A nanobody against UPF0102 protein A2083_08555

An arginine stood out at our site, in a loop at the tail of the chain, with a proline and a tryptophan close behind it. The target was UPF0102 protein A2083_08555, from unclassified Gemmatimonadota, and the site also took in a helix face and a short stretch of strand. Every structure and binding effect you will meet here was computed rather than measured, and any of them may be mistaken.

Here was the target: MLKSDPSTWTDPRHRAGVAAERLAAELLRREGYEVLEHRYRFHRHDVDLVARRGATVVFVEVKVRTGTAYGGAAQAITPRKRLELTRAASAWLQRHGRPEDGARFDVIAVDADRVEWLQSAFRPGWR

And here was the starting nanobody: QVQLQESGGGLVQPGGSLRLSCAASGTIFSFPSMGWYRQAPGKERELVASIYNGVLKFYAESVEGRFTISRDNVKNTLYLQMNSLKPEDTAMYYCRDELTGSWGQGTQVTVSS

Predicted starting complex, target first:
């Protein structure tokens, strides 16, 4: 289990983000994925989760929602965020990937009592 | 501009293997997205696999674990290694440069006993 930096533990928004990432990781594990990384750092950007099932490595963006409004996982990922995730995934696969590994980019949106999982939210080169 | 030529298709029995090649020529091509698509009779053309930046590989669920996309940057050649072939894989296979939208002419793959 990844431990947060103690200096951030009193920030409610940061604690909510850490809790959401733990719930997303549990969902992934229930669906047969092995969680390989929590907050994989590449330059100034983090990939919230990296997980694998078979020959598929999934790079996950976790979104936290609050209140009664639910934005959902279908909310588009910005082009800049897509680029950041793409660069981080490329770096991870070069260091840790197997030749047969495919990549997938997912979004998991967490509400207080619900989790929504959008698989294959985008693919690089669609711009 | 970019010209794409597929090869390596043929007739193979179920469980067999083929390796498709897509030779790129014309303007020197730096690391955009390239992909393999297929079209079976009466069906729409569908993505089989794509590769971005030489490293990121995406696969259709139906071929995951059986097919491997790769690229030889020296030869400017895109490959699709197809293992454990099934009759459902029978199709015309096309190479595509995802950045420019250019298509190759296609190579036929037929999986039949």
């Amino acid at each position: 289990m990844l431990k947060s930096d103690p200096s951030t533990w009193t920030d409610p928004r940061h604690r909510a983000g850490v809790a959401a990432e733990r719930l997303a990781a549990e969902l992934l594990r229930r669906e047969g994925y092995e969680v390989l990384e929590h907050r994989y750092r590449f330059h100034r950007h983090d990939v919230d989760l990296v997980a694998r099932r078979g020959a598929t490595v999934v790079f996950v963006e976790v979104k936290v929602r609050t209140g009664t409004a639910y934005g959902g996982a279908a909310q588009a990922i910005t082009p800049r965020k897509r680029l950041e995730l793409t660069r981080a995934a490329s770096a991870w696969l070069q260091r840790h990937g197997r030749p047969e590994d495919g990549a997938r980019f997912d979004v998991i949106a967490v509400d207080a009592d619900r989790v929504e999982w959008l698989q294959s939210a985008f693919r690089p080169g669609w711009r | 501009q970019v010209q794409l030529q597929e090869s390596g298709g043929g007739l193979v029995q179920p469980g067999g293997s083929l390796r498709l090649s897509c030779a790129a020529s014309g303007t020197i091509f730096s690391f955009p997205s390239m992909g393999w698509y297929r079209q079976a009779p009466g069906k729409e053309r569908e993505l089989v696999a794509s590769i971005y930046n030489g490293v990121l590989k995406f696969y259709a669920e139906s071929v995951e674990g059986r097919f491997t996309i790769s690229r030889d940057n020296v030869k400017n050649t895109l490959y699709l290694q197809m293992n454990s072939l099934k009759p459902e894989d029978t199709a015309m296979y096309y190479c595509r440069d995802e950045l420019t939208g250019s298509w190759g002419q296609g190579t036929q793959v037929t999986v039949s006993s």

The binder began by leaning on CDR2. Its Tyr52 lay against target Thr86 and Pro124, its Val55 and Leu56 met the helix, and its Lys57, Phe58 and Tyr59 ran along the strand. At each step a script made one or two changes to the parent sequence, meaning the best design so far, and a variant took over only if it outperformed that parent.

1. We began with Y59M, in CDR2, and the predicted effect was negative. The binder's tyrosine had rested against target Gly102, whereas the methionine variant could not be placed with confidence. Glycine leaves its backbone exposed, and a flat ring may have covered that surface better than a flexible chain could. Tyr59 stayed.

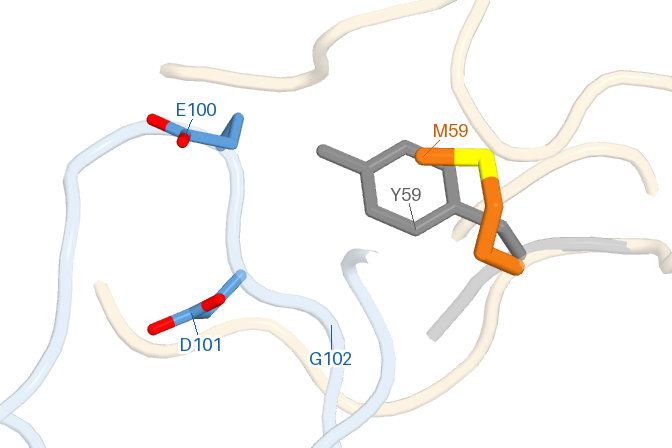
Y59M is overlaid on the parent's pose near target Glu100, Asp101 and Gly102, with the old side chain gray, the new one orange and the target's residues blue. In every panel, a dashed line is a polar contact in that particular model; only those that persist from model to model count as bonds in the text.

2. Next came S50K with F58T, both in CDR2, a pair that underperformed badly in silico. Binder Ser50 had only grazed target Arg123, while Phe58 had nestled against the target's Ala103, Phe105, Arg123 and Pro124. No reliable complex emerged for the variant. Lysine would bring a positive charge toward the arginine, and threonine would remove a broad ring, so either could have been responsible. Neither was kept.

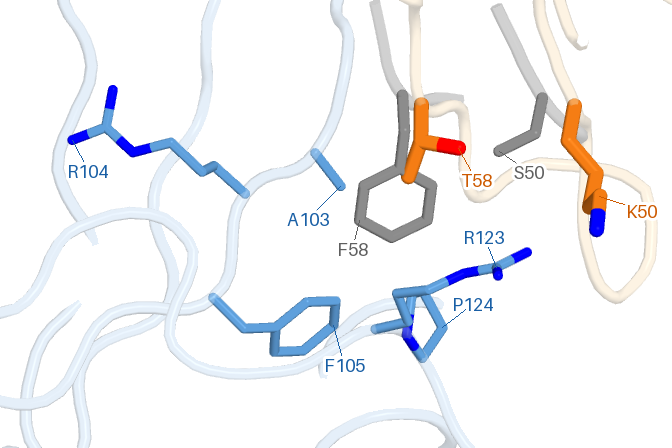
S50K and F58T appear with target Ala103, Phe105, Arg123 and Pro124.

3. L56K and F58W, again in CDR2, were together predicted to be very damaging. The binder's Leu56 had sat among target Ala89, Ser90, Leu93 and Phe105, a largely nonpolar patch between helix and strand, and its Phe58 had shared Phe105. The variant's position was uncertain. Burying a charge there would probably be costly, and the larger ring may have added crowding. The parent sequence stood.

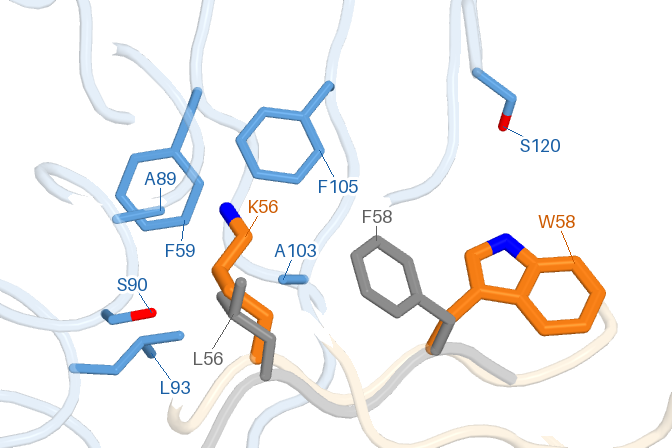
L56K and F58W are superimposed on the parent's pose, among target Ala89, Ser90, Leu93, Ala103 and Phe105.

4. With L56G and Y59N, the nanobody was expected to be a much weaker binder, and we moved on without them. Glycine removed the side chain that had reached target Leu93 and Phe105, and asparagine replaced the ring over target Gly102. Lost nonpolar contact was a plausible cause, though there was no dependable structure to check that against.

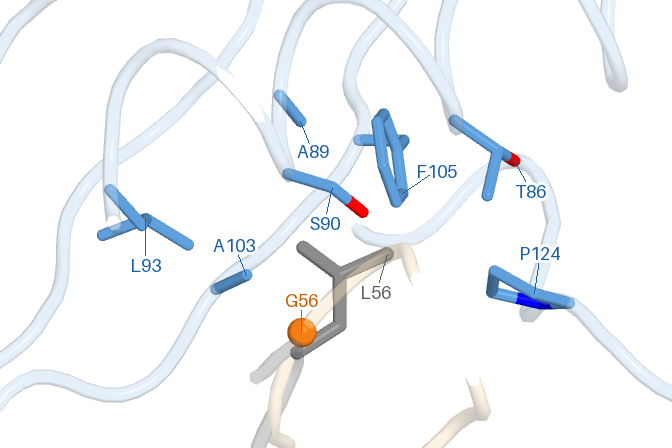
L56G is laid onto the parent's pose beside target Ala89, Ser90, Leu93 and Phe105.

5. S50E and F58H came together, and the variant outperformed the parent sequence in silico. Where serine had hardly reached target Arg123, the binder's Glu50 formed a salt bridge with it and also touched target Pro124. Binder His58 kept only Pro124 from the phenylalanine's former partners, and binder Leu56 gained contact with that proline too. Pairing opposite charges was an attractive explanation, but neither change was tested alone. Both went into the new parent sequence.

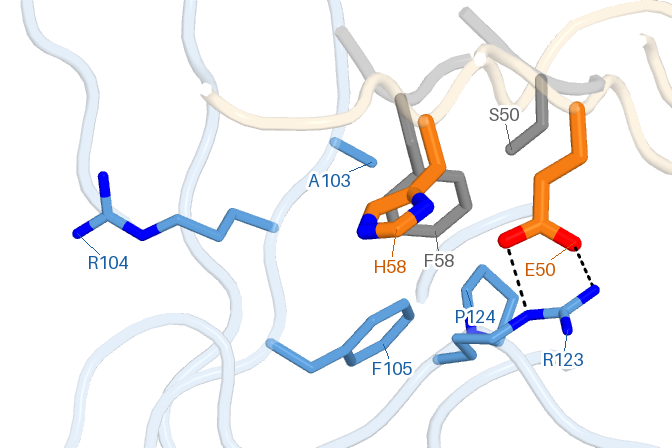
S50E and F58H are shown beside target Ala103, Phe105, Arg123 and Pro124.

6. For E50R with Y52W, both in CDR2, the predicted effect was strongly negative. In the parent, Glu50 had paired with target Arg123, and Tyr52 had come to lie against target Trp126. The variant found no convincing placement. Exchanging a salt bridge for two facing positive charges looked unfavorable, but this step could not separate that from the effect of the larger ring. The pair was dropped.

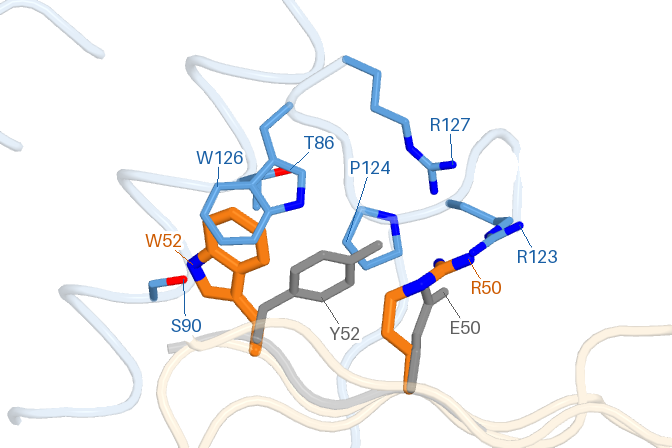
E50R and Y52W are overlaid on the parent's pose near target Thr86, Arg123, Pro124 and Trp126.

7. L56A and H58S made two CDR2 side chains smaller, and the design underperformed by a wide margin in silico. Binder Leu56 had stretched from the target's helix to its Ala103, Phe105 and Pro124, and binder His58 had also touched that proline. The new contacts could not be read with confidence, but alanine and serine were presumably too short to fill the same space. We kept the parent.

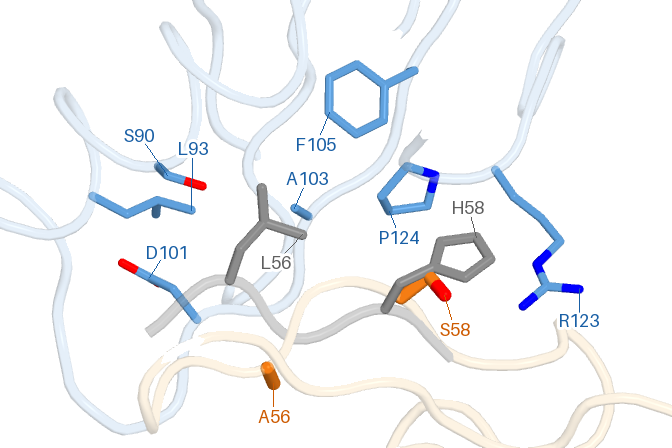
L56A and H58S, set onto the parent's pose, appear with target Leu93, Ala103, Phe105 and Pro124.

8. F31M in CDR1, combined with N53R in CDR2, was predicted to be highly damaging. Binder Phe31 had made no consistent contact with the target, and Asn53 had merely brushed target Ser90 and Gln94. Even so, the variant could not be positioned reliably, and it was discarded. Those sparse contacts did not explain the loss.

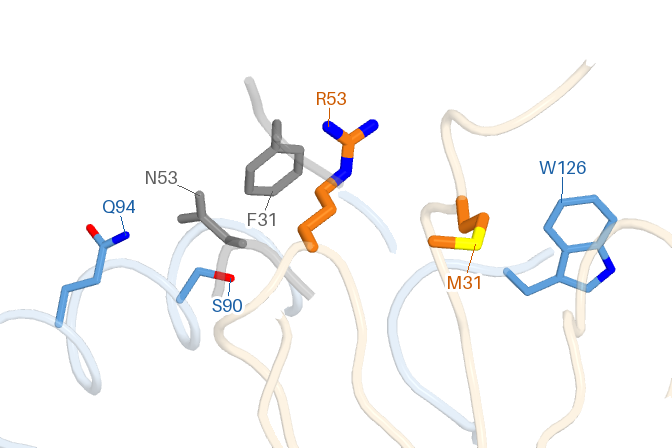
F31M and N53R are drawn with target Ser90, Gln94 and Trp126.

9. Then E50S and Y52F gave what was expected to be a weaker binder. Returning to serine removed the charge that had paired with target Arg123, and phenylalanine took the hydroxyl off the ring beside target Trp126. The resulting arrangement was uncertain. The outcome fitted a useful role for the salt bridge, although the hydroxyl may also have mattered. The parent sequence was unchanged.

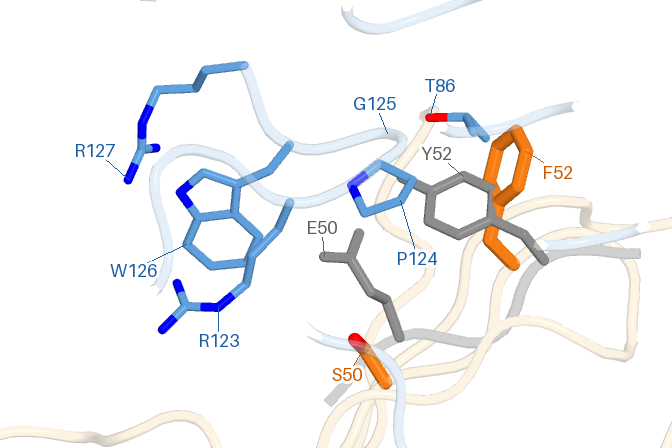
E50S and Y52F are seen near target Arg123, Pro124, Gly125 and Trp126.

10. Y52W in CDR2 was paired with L99N in CDR3, and the predicted effect was strongly positive. The binder's tyrosine had touched target Trp126, but Trp52 spread along the target's Pro124, Gly125 and Trp126. Binder Asn99 kept just a trace of the leucine's contact with Trp126. Elsewhere, binder Asn53 settled against target Ser90 with a hydrogen bond, and binder Leu56 reached target Thr86. The broad indole probably suited this loop of rings and exposed backbone, which also cast suspicion on the arginine in step 6. Both changes were carried forward.

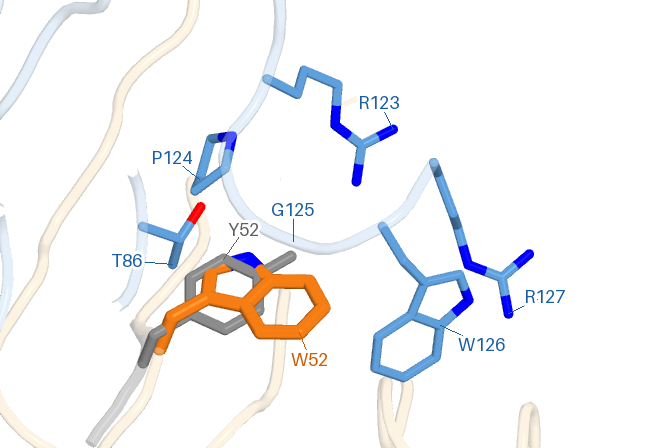
Y52W is shown with target Thr86, Pro124, Gly125 and Trp126.

11. A single CDR2 change, K57E, was predicted to be severely damaging. The binder's Lys57 had donated a hydrogen bond to the backbone of target Pro99, while its own backbone bonded to that of target Ala103. No trustworthy complex remained. A glutamate side chain cannot normally donate such a bond, and the target's nearby Asp101 may have repelled it. Lys57 was retained.

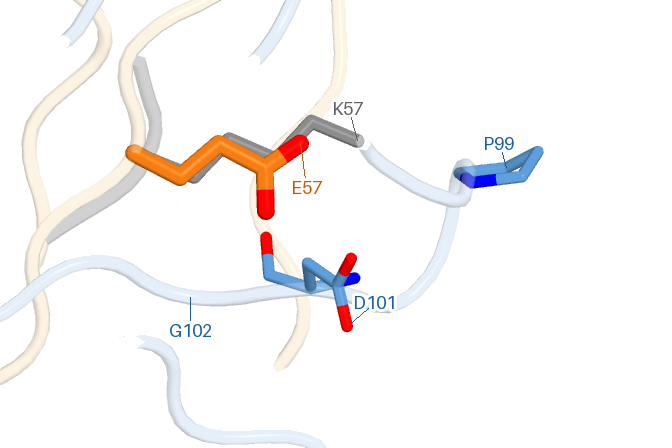
K57E is superimposed on the parent's pose by target Pro99, Asp101 and Gly102.

12. The variant carrying K57W and, in CDR3, R96Y greatly underperformed in silico. Binder Arg96 had been close to target Arg127, so removing that like charge might have offered some relief. But tryptophan could hardly mimic the way lysine's flexible, charged tip had reached the backbone of target Pro99. With the placement unresolved, that remained an inference, and both changes were set aside.

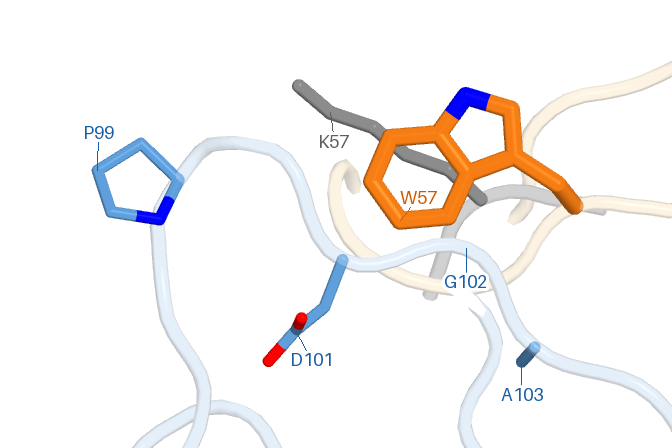
K57W appears alongside target Pro99, Asp101, Gly102 and Ala103.

13. H58T and Y59I, neighbors in CDR2, had a large negative predicted effect. Binder His58 had lain against target Arg123 and Pro124, and Tyr59 against target Gly102. The variant had no well-defined position on the target. Both changes traded a flat ring for a branched side chain, which may have fitted these surfaces poorly. The parent kept its rings.

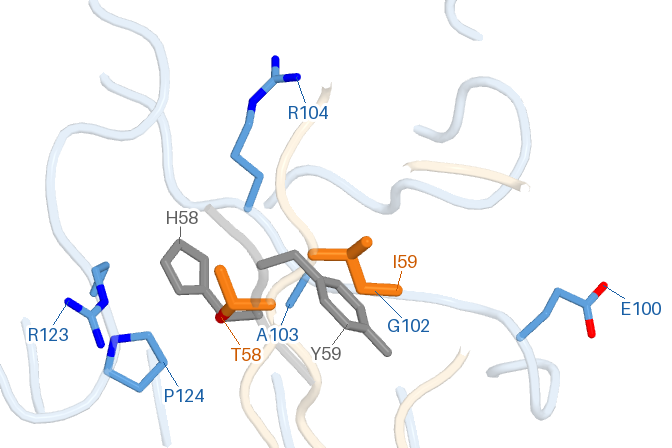
H58T and Y59I are drawn near target Gly102, Ala103, Arg123 and Pro124.

14. N53Y with Y59W enlarged two CDR2 residues, and the result was expected to be a far weaker binder. Binder Tyr53 gave up the asparagine's hydrogen bond to target Ser90, made one to Arg87, and lay against the target's Thr86, Arg87 and Ser90. Binder Trp59 covered target Asp101 as well as Gly102, and binder Leu56 picked up target Ser90. So the contacts broadened while the prediction worsened, and they offered no clear reason why. Neither change survived.

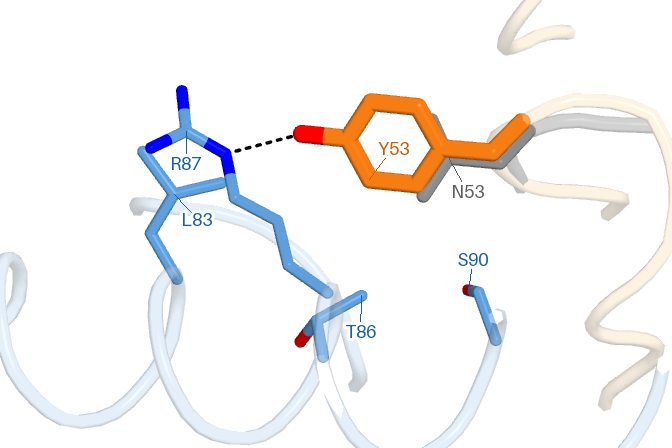
N53Y is shown among target Leu83, Thr86, Arg87 and Ser90.

15. H58F in CDR2, together with T100R in CDR3, underperformed in silico and was not adopted. The restored phenylalanine touched target Ala103, Phe105 and Pro124, but lacked the histidine's contact with Arg123. The binder also lost the hydrogen bond from its framework Tyr37 to that arginine, along with the contacts of Glu50 with target Pro124 and Trp52 with target Trp126. Histidine may have suited this polar neighborhood better. Binder position 100 made no lasting contact either way, though its new charge could still have contributed.

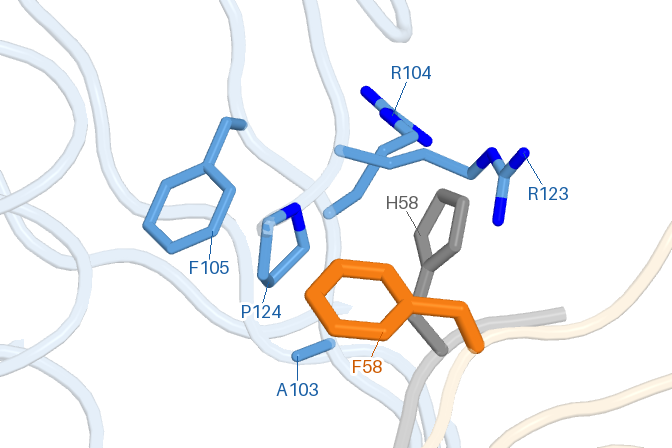
H58F is pictured with target Ala103, Phe105, Arg123 and Pro124.

16. W52F in CDR2 and E98N in CDR3 were predicted to be very damaging as a pair. Binder Phe52 still met target Pro124, Gly125 and Trp126, and added Thr86, while Asn98 lost the glutamate's faint contact with target Arg123, Trp126 and Arg127. The whole binder shifted. Its His58 gained a hydrogen bond to target Arg123, but its Tyr37 and Leu47 lost their hold on that residue, and its Glu50 left target Pro124. The smaller ring, the loss of negative charge near the arginines, or both may have unsettled the fit. The parent stood.

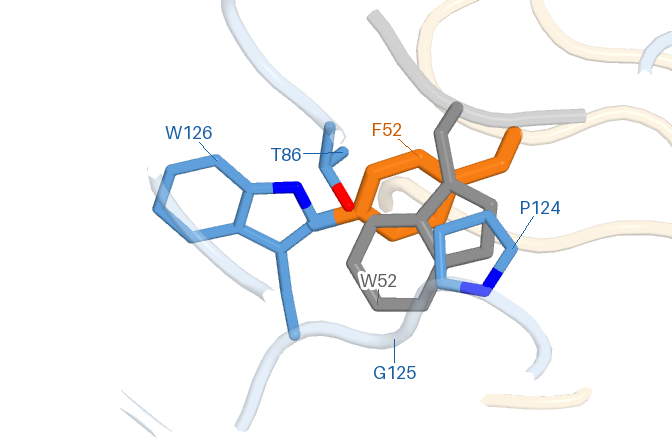
W52F is seen against target Thr86, Pro124, Gly125 and Trp126.

17. With E50N in CDR2 and E98D in CDR3, the predicted effect was sharply negative. Asparagine could not reproduce the salt bridge from binder Glu50 to target Arg123, whereas aspartate kept the charge of a residue that had only skimmed the target's tail. That made position 50 the likelier cause, although no secure structure was available to support it. Both glutamates stayed.

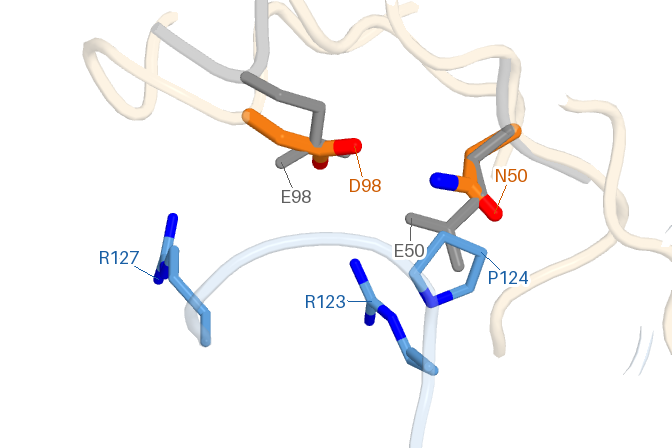
E50N and E98D appear with target Arg123, Pro124 and Arg127.

18. N53Q in CDR2 plus R96W in CDR3 produced a nanobody expected to be a weaker binder. The longer glutamine lost the hydrogen bond to target Ser90 and only grazed the helix. Binder Trp96 removed the like charge near target Arg127 but found no stable contact. Meanwhile, binder Trp52 exchanged target Trp126 for Leu83 and Thr86, and binder Leu56 exchanged target Thr86 for Ser90. Asparagine's shorter reach may have matched the serine better, though this step did not isolate it. The parent sequence remained.

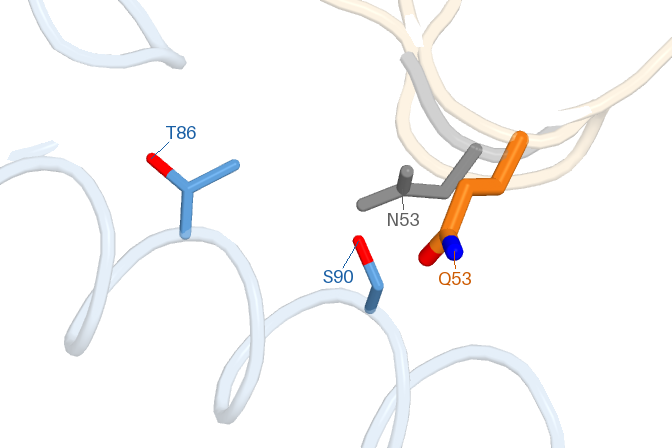
N53Q is drawn beside target Thr86 and Ser90.

19. N99L put the original leucine back in CDR3, and it was predicted to be advantageous. Binder Leu99 rested against target Trp126, which asparagine had scarcely reached, and binder Trp52 gained contact with target Thr86. A nonpolar side chain probably made the better partner for the target's indole. This variant became the parent sequence. It differed from the step 5 design only by Y52W, so the gain in step 10 could now be credited to the tryptophan.

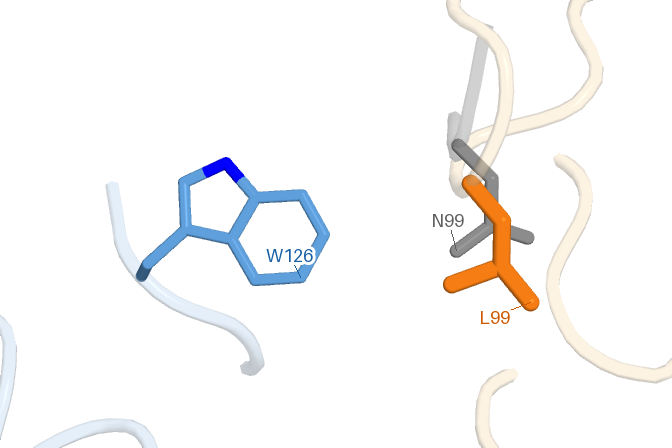
N99L is shown next to target Trp126.

That last variant was the best design overall. It carried S50E, Y52W and F58H, all in CDR2, and it far outperformed the starting nanobody in silico, with a confidently modelled interface.

Its sequence was: QVQLQESGGGLVQPGGSLRLSCAASGTIFSFPSMGWYRQAPGKERELVAEIWNGVLKHYAESVEGRFTISRDNVKNTLYLQMNSLKPEDTAMYYCRDELTGSWGQGTQVTVSS

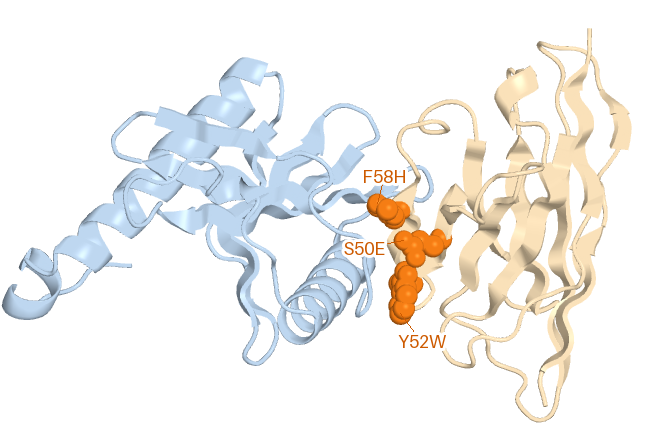
The whole final complex shows the target in pale blue and the binder in pale orange, with the side chains changed by S50E, Y52W and F58H as orange spheres.

So what did this target want from a binder? Around target Arg123, the predictions favored a glutamate at binder position 50 for the salt bridge, accompanied by the binder's His58, a hydrogen bond from its Tyr37 and contact from its Leu47. Along the target's loop from Pro124 to Trp126, they favored a broad tryptophan at binder position 52 and leucine over asparagine at 99. Between helix and strand, they favored keeping the binder's nonpolar Leu56, with its Asn53 bonding to target Ser90 and its Lys57 to the target's backbone. Tyrosine also remained the preferred residue at binder position 59, although it was not among the final contacts.

As for what to avoid on the binder, the predictions went against glutamate at 57 and methionine at 59. They also went against a positive or neutral residue at 50, a small or charged one at 56, longer side chains at 53 and loss of the ring at 58, but those changes came in pairs, so treat those lessons as more tentative.